Mutating a nanobody against a Spirochaetota S4 domain protein

The target was an RNA-binding S4 domain-containing protein from Spirochaetota.

Target sequence: MRIDKFLKISLIFKTRSSGDKLIDDNRVFINNKPTKSSSTVKIGDTILIITTDKKTTYQVKQILEKNVSKELAKTMYEIINEESNEF

Starting nanobody, numbered sequentially along the chain: QVQLVESGGGSVQAGGSLRLSCAASGRTKELLMIAWFRQAPGKERENVAVIELVFNRTYYAESVKGRFTISRDNAKNTVYLQMNSLKPEDTAVYYCAAGKRLAPTGTRPEDYDYWGQGTQVTVSS

This is the structural model for those sequences.
């Protein structure tokens, strides 16, 4: 699944445009590598997202494409680390 | 909205050491990259060392590998350049630069949003 679609369906981002901006600013990483909106994710991948004040690491647990409720969206990932930006 | 202040420059004999400091203030939590650049008279500004703040990965120009070390002190919002085994060709104005975005290499001046005023390093034979 494309990273931009995954982030929207999983509700990690509420809008596609907010996710696309972070990707364009090189603030989204798949397995510690910078990513493009067209990059793909698979089960077991880690996604790092860096906002202005924190960084959050997600692990992809499952990939759902259709009829994803808020409750099901949460099952798509696990947060494995979250910390404040120190610098 | 970020200010960078370099310190620690000066004159030293070849084979000597200096430690440069880059103190950051303002909205420092948005920074993802810090780098040292240098410019010798008649030359273009060149990258010396990079630290990306997410994974603490470092890069060094080939001419300084094994002699220079970039490091950070988050409590002081300060990045250091330890320069050992200095050579006359290391003589330059050294600049600290900081960026809000990760670049693939971080070696180009255009990758950075904020710059210090520079500090002179002079290495005599």
């Amino acid at each position: 699944m494309r990273i931009d679609k995954f982030l929207k369906i999983s509700l990690i981002f509420k809008t596609r445009s907010s996710g696309d901006k972070l990707i364009d600013d090189n603030r989204v990483f798949i397995n510690n590598k910078p990513t493009k909106s067209s990059s793909t994710v698979k089960i077991g991948d880690t996604i790092l997202i860096i906002t202005t004040d924190k960084k959050t690491t997600y692990q992809v647990k499952q990939i759902l494409e259709k009829n994803v409720s808020k409750e099901l969206a949460k099952t798509m990932y696990e947060i494995i680390n979250e910390e404040s930006n120190e610098f | 909205q970020v200010q960078l202040v370099e310190s620690g420059g000066g004159s030293v004999q070849a084979g000597g050491s200096l430690r440069l400091s880059c103190a950051a203030s303002g909205r420092t939590k948005e920074l993802l990259m810090i780098a040292w650049f240098r410019q010798a008279p008649g030359k273009e500004r060149e990258n010396v060392a990079v630290i990306e703040l997410v994974f603490n990965r470092t890069y060094y120009a080939e001419s300084v590998k094994g002699r220079f070390t970039i490091s950070r002190d988050n409590a002081k919002n300060t990045v250091y350049l330890q320069m050992n085994s200095l050579k006359p060709e290391d003589t330059a104005v050294y600049y600290c630069a900081a960026g809000k975005r990760l670049a693939p290499t971080g070696t180009r001046p255009e990758d950075y949003d904020y710059w210090g005023q520079g500090t002179q390093v002079t290495v005599s034979s």

All structures and binding effects here came from computational prediction, not from measurement.

The first mutant changed Phe55 to Trp in the nanobody's CDR2, and predicted affinity stayed about the same. Neither version could be placed reliably on the target, so there were no contacts to compare. The starting design remained the template, the sequence on which further mutations were made.

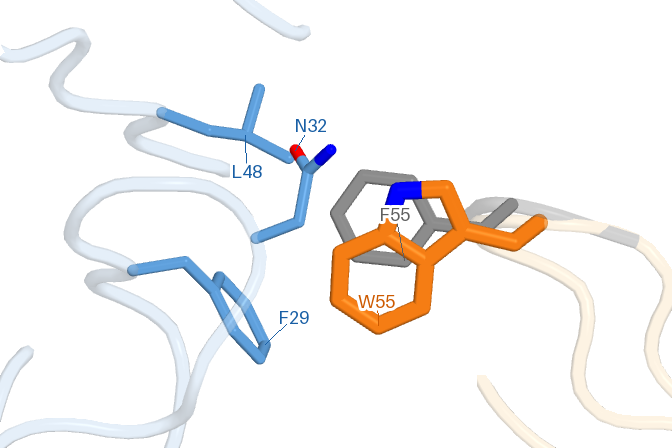
Phe55 to Trp with target Phe29, Asn32 and Leu48, showing the old side chain in gray, the new one in orange and the target's residues in blue. Only one of the repeated predictions is pictured each time, with dashes for its possible hydrogen bonds; the description keeps to bonds found in a majority of the models.

Changing Leu31 to Val and Leu32 to Gly, both in CDR1, lowered predicted affinity. The pair trimmed hydrophobic surface from the loop and probably made it more flexible, but the binding mode was still uncertain and no contact could explain the drop.

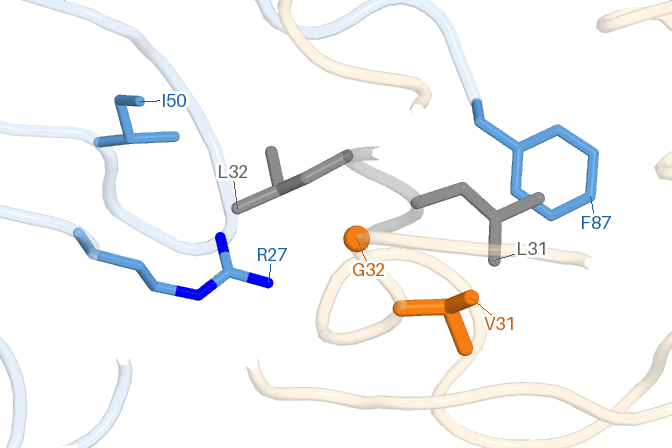
Leu31 to Val and Leu32 to Gly, with target Arg27, Ile50 and Phe87.

A mutant combining Glu30 to Trp with Ile34 to Leu, again in CDR1, was predicted to bind better. A well-defined complex now appeared. Trp30 lay against the target's Arg27, Thr51 and Thr52 and hydrogen bonded to Arg27 through its backbone, while Leu34 touched Phe87, the last residue of the target sequence. A broad indole and a leucine plausibly suited these surfaces, although the gain could not be divided between them. This mutant became the template.

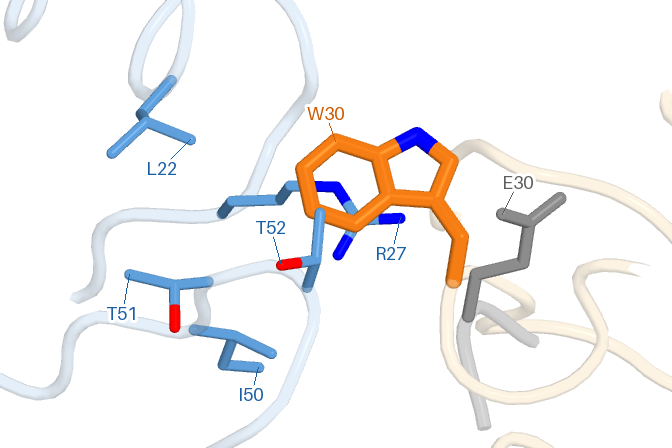
Glu30 to Trp, with target Leu22, Arg27, Ile50, Thr51 and Thr52.

With Phe55 to Ile in CDR2, predicted affinity fell sharply. In the template, the phenyl ring rested on the target's Phe29, Asn32 and Leu48, and without it the complex was no longer reliably modelled. Isoleucine is hydrophobic too, but its short, branched shape may have been a poor substitute for a flat ring.

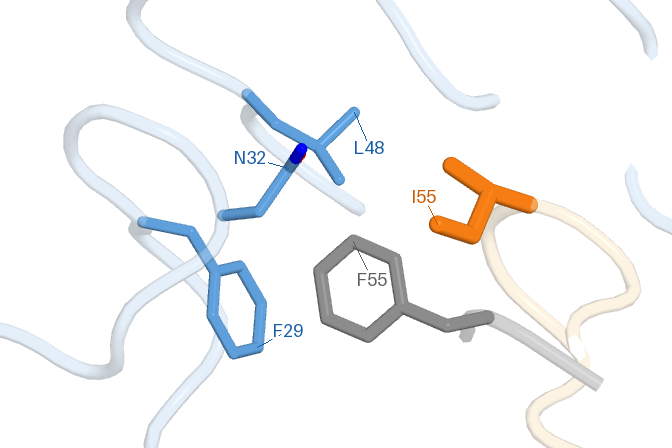
Phe55 to Ile, with target Phe29, Asn32 and Leu48.

The predicted effect of Phe55 to Asn was also negative, though less severe. Again the nanobody had no dependable placement. A small polar amide would be expected to offer little to the target's hydrophobic Phe29 and Leu48.

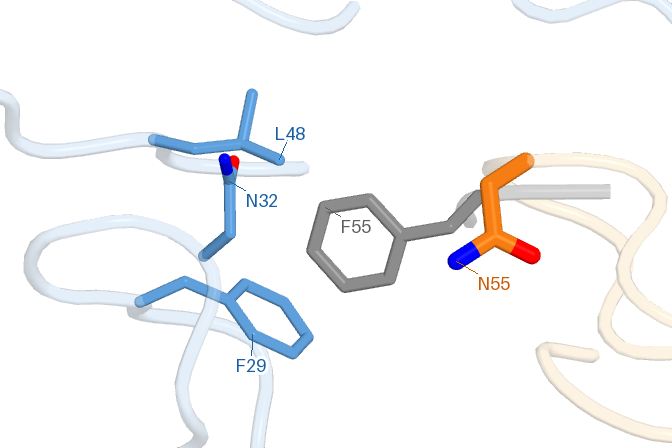
Phe55 to Asn, with target Phe29, Asn32 and Leu48.

Pairing Leu32 to Tyr in CDR1 with Leu102 to Val in CDR3 gave a much lower predicted affinity. Leu32 had nestled against the target's Arg27 and Ile50, while Leu102 had touched target Phe29 and made a backbone hydrogen bond to Asn26. The mutant's binding mode was unresolved. Tyrosine may have been too bulky, valine too short, or both.

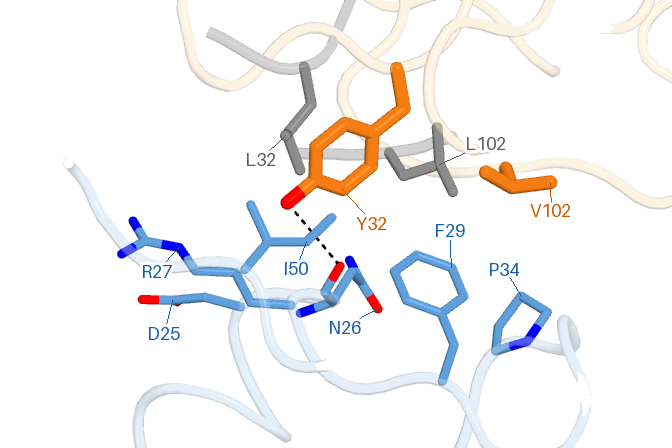
Leu32 to Tyr and Leu102 to Val, with target Asp25, Asn26, Arg27, Phe29, Pro34 and Ile50.

Thr28 to Asn, in CDR1, was predicted to bind far worse. The threonine had done double duty at the target's Phe87, hydrogen bonding to its backbone while also lying against the residue. The mutant yielded no trustworthy complex. Asparagine can form hydrogen bonds, but it has a different reach and no methyl group, so it probably could not fill both roles.

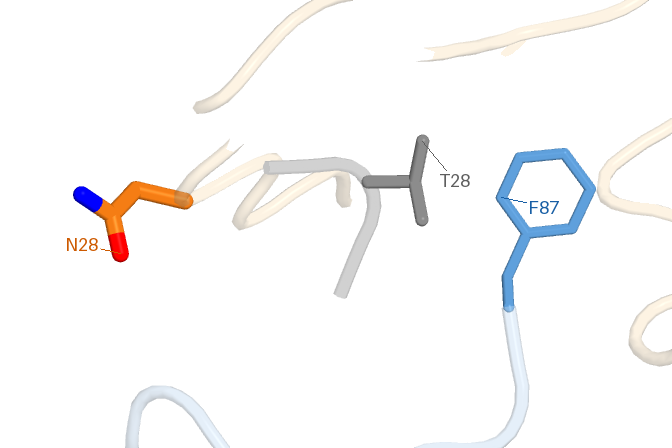
Thr28 to Asn, with the mutant laid onto the template's pose and target Phe87 drawn.

Predicted affinity fell when CDR1's Leu32 was changed to Ile. The leucine's contacts with target Arg27 and Ile50 gave way to an uncertain placement of the whole nanobody. Since the two side chains are isomers, the result suggested that shape mattered here, with branching next to the backbone fitting less well.

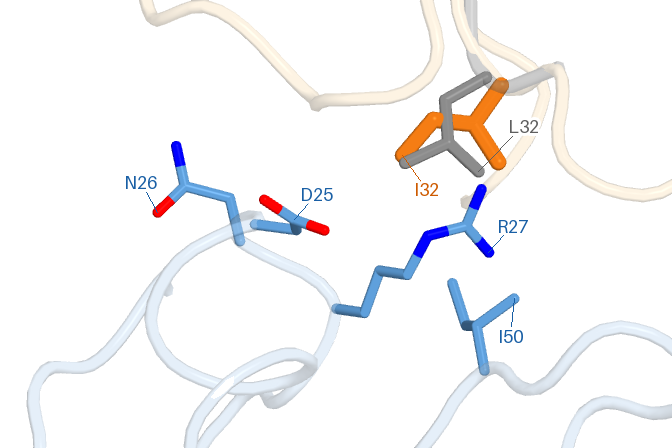
Leu32 to Ile, with target Asp25, Asn26, Arg27 and Ile50.

Trp30 to Gly, in the same loop, had a negative predicted effect. It removed the ring that had covered the target's Arg27, Thr51 and Thr52, and the model no longer settled on a binding mode. Glycine could in principle have kept the backbone hydrogen bond to Arg27, so the loss probably reflected the missing bulk or a looser loop.

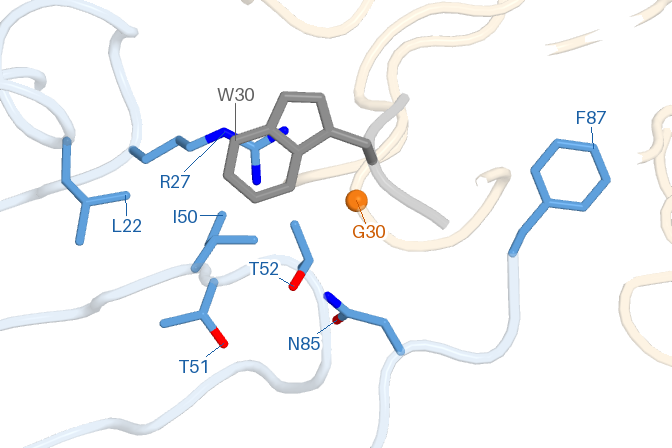
Trp30 to Gly, with target Leu22, Arg27, Ile50, Thr51, Thr52, Asn85 and Phe87.

Changing Leu102 to Tyr in CDR3 raised predicted affinity by a wide margin. Tyrosine kept the leucine's backbone hydrogen bond to target Asn26 and its contact with Phe29. It also spread onto the target's Asn26 and Pro34 and gained a hydrogen bond between its own backbone and that of Asp25. Aromatic rings sit well against proline and phenylalanine, and that fit may have drawn the loop into position for the new bond. The Tyr102 mutant took over as the template.

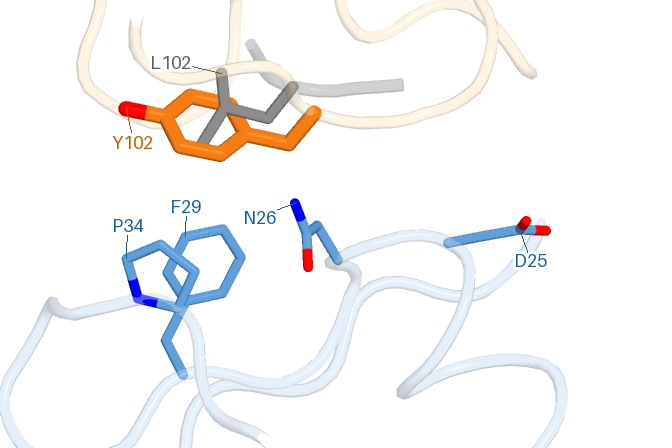
Leu102 to Tyr, with target Asp25, Asn26, Phe29 and Pro34.

For Phe55 to Leu in CDR2, predicted affinity was much lower. The phenylalanine in this template touched target Phe29 and Asn32, whereas leucine made no lasting contact. The nearby nanobody residue Leu53 also lost its backbone hydrogen bond to the target's Lys55, suggesting that the ring helped hold CDR2 in place.

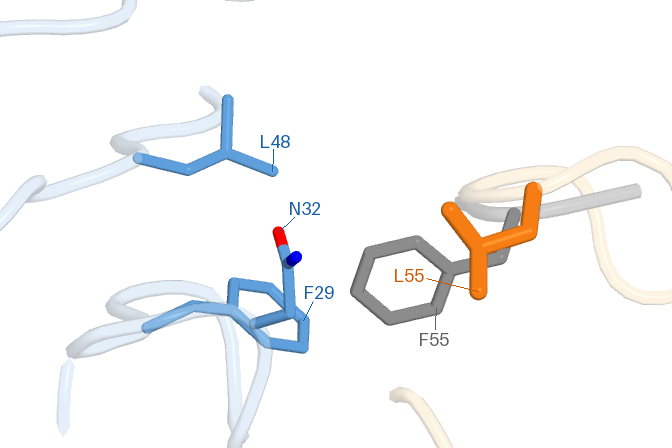
Phe55 to Leu, with target Phe29, Asn32 and Leu48.

A double CDR3 mutant, Tyr102 to Glu and Pro104 to Trp, was predicted to bind worse. Glutamate still touched target Asn26 and Phe29 and kept the backbone bond to Asn26, but it lost the Pro34 contact and the backbone bond to Asp25. Position 104 did not consistently reach the target as either residue, and the nanobody's Phe55 picked up target Leu48. Trading a ring for a negative charge near Asp25 was a plausible cause, although removing the proline could also have disturbed the loop.

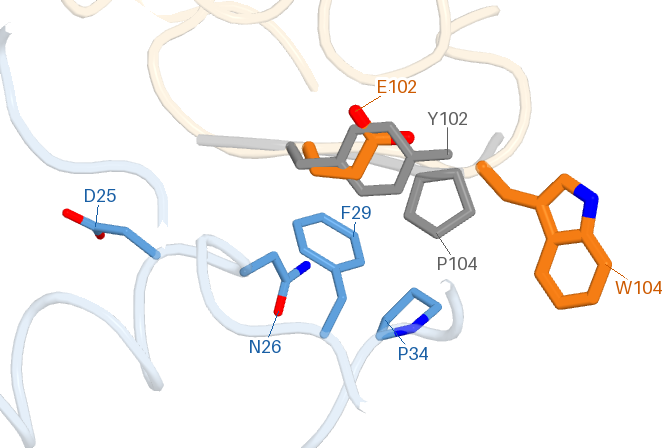
Tyr102 to Glu and Pro104 to Trp, with target Asp25, Asn26, Phe29 and Pro34.

Leu34 to Ser, in CDR1, lowered predicted affinity. The small polar serine gave up the leucine's contact with target Phe87. The nanobody's Lys29 lost hydrogen bonds to the backbones of target Asn85 and Phe87, and its Leu53 lost the bond to target Lys55, although its Phe55 gained Leu48. Leu34 therefore seemed to help seat the target's tail for other residues to grip.

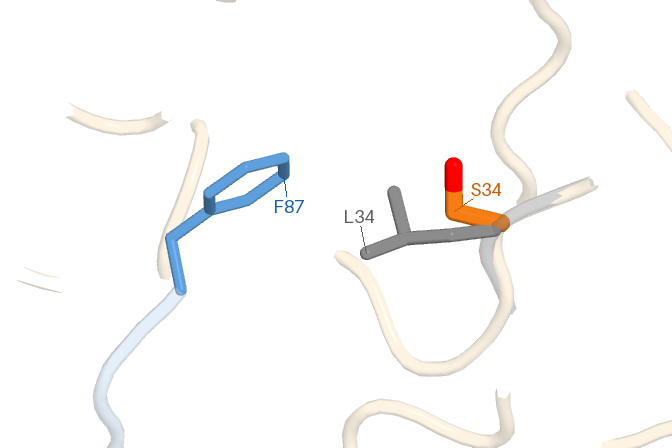
Leu34 to Ser, with target Phe87.

With Leu34 to Met, predicted affinity was lower as well. Methionine did reach target Phe87, and the nanobody's Phe55 again gained Leu48. However, framework Ala24 no longer touched Phe87, the nanobody's Lys29 no longer lay against target Asn85, and the bond from Leu53 to target Lys55 disappeared. The longer, more flexible side chain may have held the tail slightly differently.

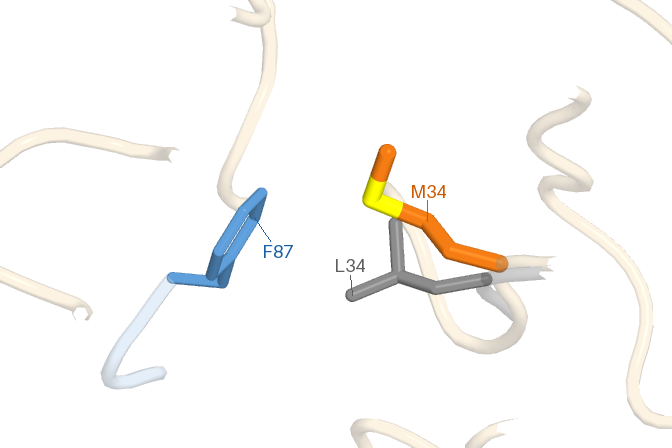
Leu34 to Met, with target Phe87.

Leu32 to Phe in CDR1 together with Arg101 to Lys in CDR3 caused a large fall in predicted affinity. Both new residues kept the old target partners, Arg27 and Ile50 for position 32 and Asp25 for position 101. The losses came elsewhere: Tyr102 gave up its backbone bond to Asp25 and its side-on contact with Asn26, and the nanobody's Lys29 lost a bond to the backbone of Asn85. Either mutation might have nudged CDR3 out of place.

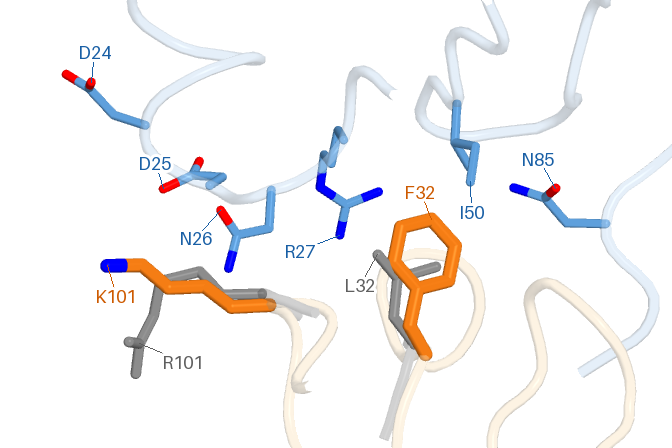
Leu32 to Phe and Arg101 to Lys, with target Asp24, Asp25, Asn26, Arg27, Ile50 and Asn85.

The predicted effect of Lys100 to His, in CDR3, was positive. Both residues hydrogen bonded to the target's Arg27 through their backbone, and the only other change was that the nanobody's Lys29 lost its bond to the backbone of target Asn85. The contacts thus did not explain the gain. One possibility was that a mostly neutral histidine sat more comfortably near Arg27 than a positively charged lysine. His100 was carried into the template.

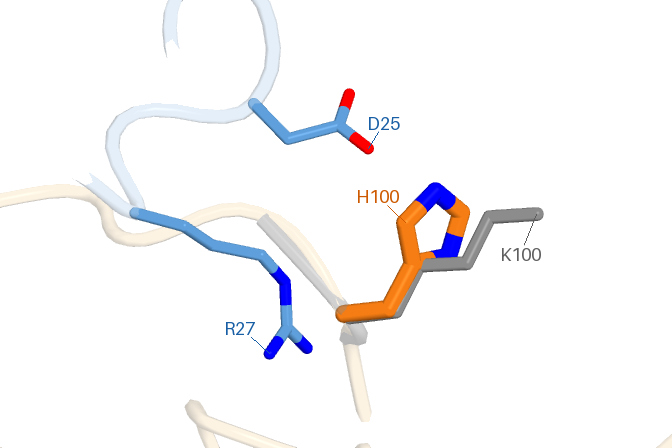
Lys100 to His, with target Asp25 and Arg27.

Phe55 to Leu was tried again on this template, and predicted affinity fell, though less steeply than before. Leucine once more failed to maintain the ring's contacts with target Phe29 and Asn32. In CDR1, the nanobody's own Arg27 gained a hydrogen bond to target Thr52 and its Lys29 recovered the bond to the Asn85 backbone, which may have softened the loss.

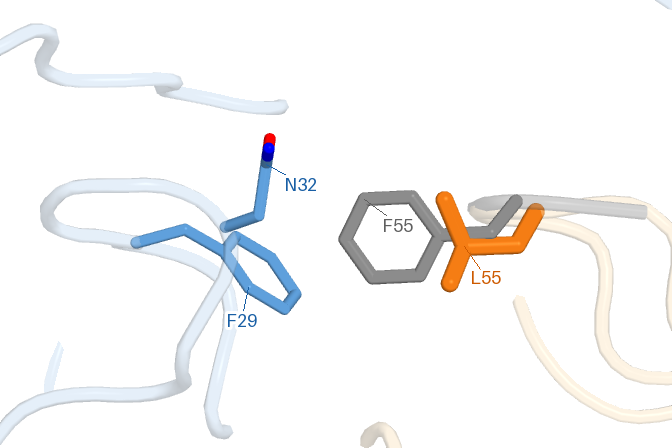
Phe55 to Leu, with target Phe29 and Asn32.

Combining Lys29 to Trp in CDR1 with Phe55 to Pro in CDR2 gave a mutant predicted to bind worse. The lysine had run along the target's tail, hydrogen bonding with Asn85, Glu86 and Phe87. Tryptophan instead lay across target Thr52 through Lys55 and Ser84, and bonded to the backbones of Thr51, Thr52 and Glu86. Proline only grazed target Asn32.

The surrounding interface shifted too. The nanobody's Val54 moved from target Ile50 to Asn32 and Leu48, and its Asn77 gained a bond to the Asn85 backbone, while Thr28 lost its bond to Phe87 and Leu32 left Ile50. The many new contacts apparently did not make up for those displaced, though neither mutation could be blamed alone.

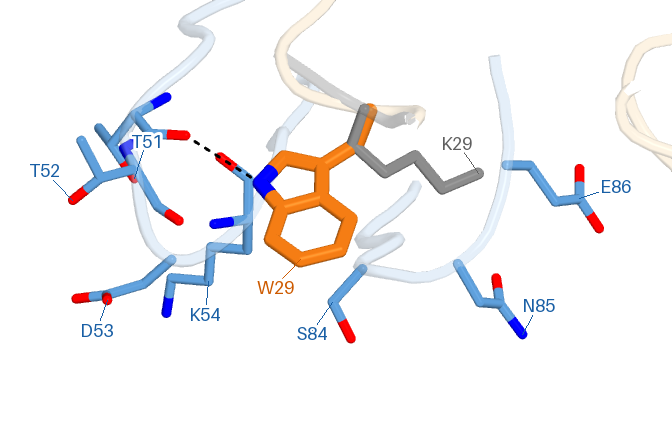
Lys29 to Trp, with the template laid onto the mutant's pose and target Thr51, Thr52, Asp53, Lys54, Ser84, Asn85 and Glu86 drawn.

Tyr102 to Phe, in CDR3, left predicted affinity essentially unchanged. Phenylalanine reproduced the backbone bonds to target Asp25 and Asn26 and the contacts with Asn26, Phe29 and Pro34. This suggested that the ring did the work and the hydroxyl added little. The template kept its tyrosine.

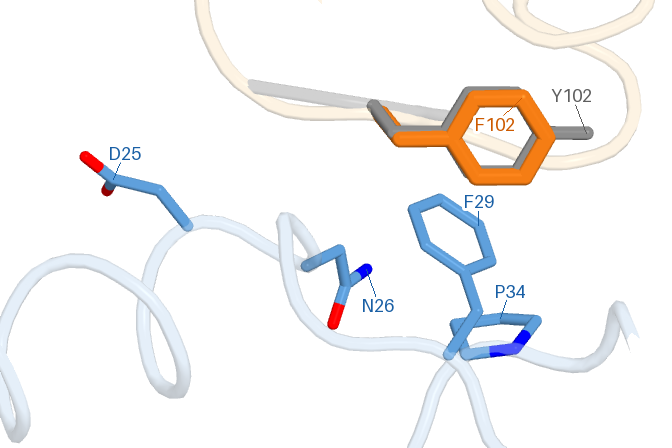
Tyr102 to Phe, with target Asp25, Asn26, Phe29 and Pro34.

The best design overall carried Glu30 to Trp, Ile34 to Leu, Lys100 to His and Leu102 to Tyr. It was predicted to bind far better than the starting nanobody, and its interface was modelled with confidence.

Final sequence: QVQLVESGGGSVQAGGSLRLSCAASGRTKWLLMLAWFRQAPGKERENVAVIELVFNRTYYAESVKGRFTISRDNAKNTVYLQMNSLKPEDTAVYYCAAGHRYAPTGTRPEDYDYWGQGTQVTVSS

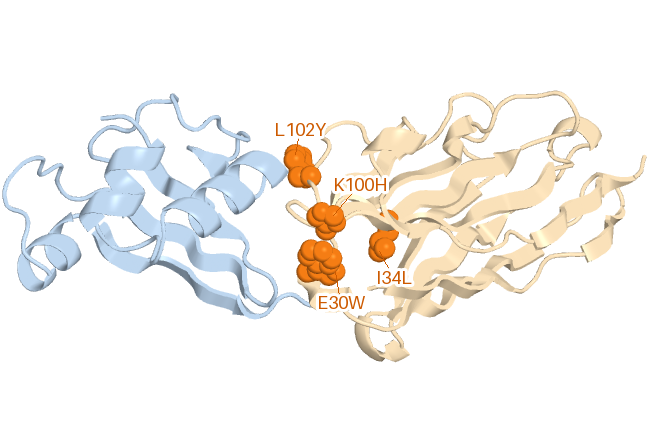
The whole final complex, with the target in pale blue, the nanobody in pale orange and the side chains that differ from the start as orange spheres.

Taken together, the predictions favored a binder that enclosed the target's terminal Phe87. The nanobody's Leu31, Leu34 and Leu53 surrounded it along with framework Ala24, Arg72, Asn74 and Val79, while Thr28, Lys29 and Asn74 hydrogen bonded to the tail. Here the models preferred threonine to asparagine at 28, and leucine to serine or methionine at 34.

Around the target's Phe29, they favored aromatic rings: phenylalanine at binder position 55, reaching Asn32, and tyrosine or phenylalanine at 102, reaching Asn26 and Pro34. Near the target's Arg27, they favored a large side chain at 30, where tryptophan lay on Thr52, leucine at 32 against Ile50, and histidine over lysine at 100. Arg101 sat beside target Asp25, and backbone hydrogen bonds from positions 100 and 102 tied CDR3 to the target's Asp25 to Arg27 stretch.

The predictions argued against non-aromatic residues at 55, glycine at 30 and even the isomeric isoleucine at 32. Rings at 32, valine or glutamate at 102, lysine at 101 and tryptophan at 29 also looked unpromising, although each was seen only alongside a second mutation.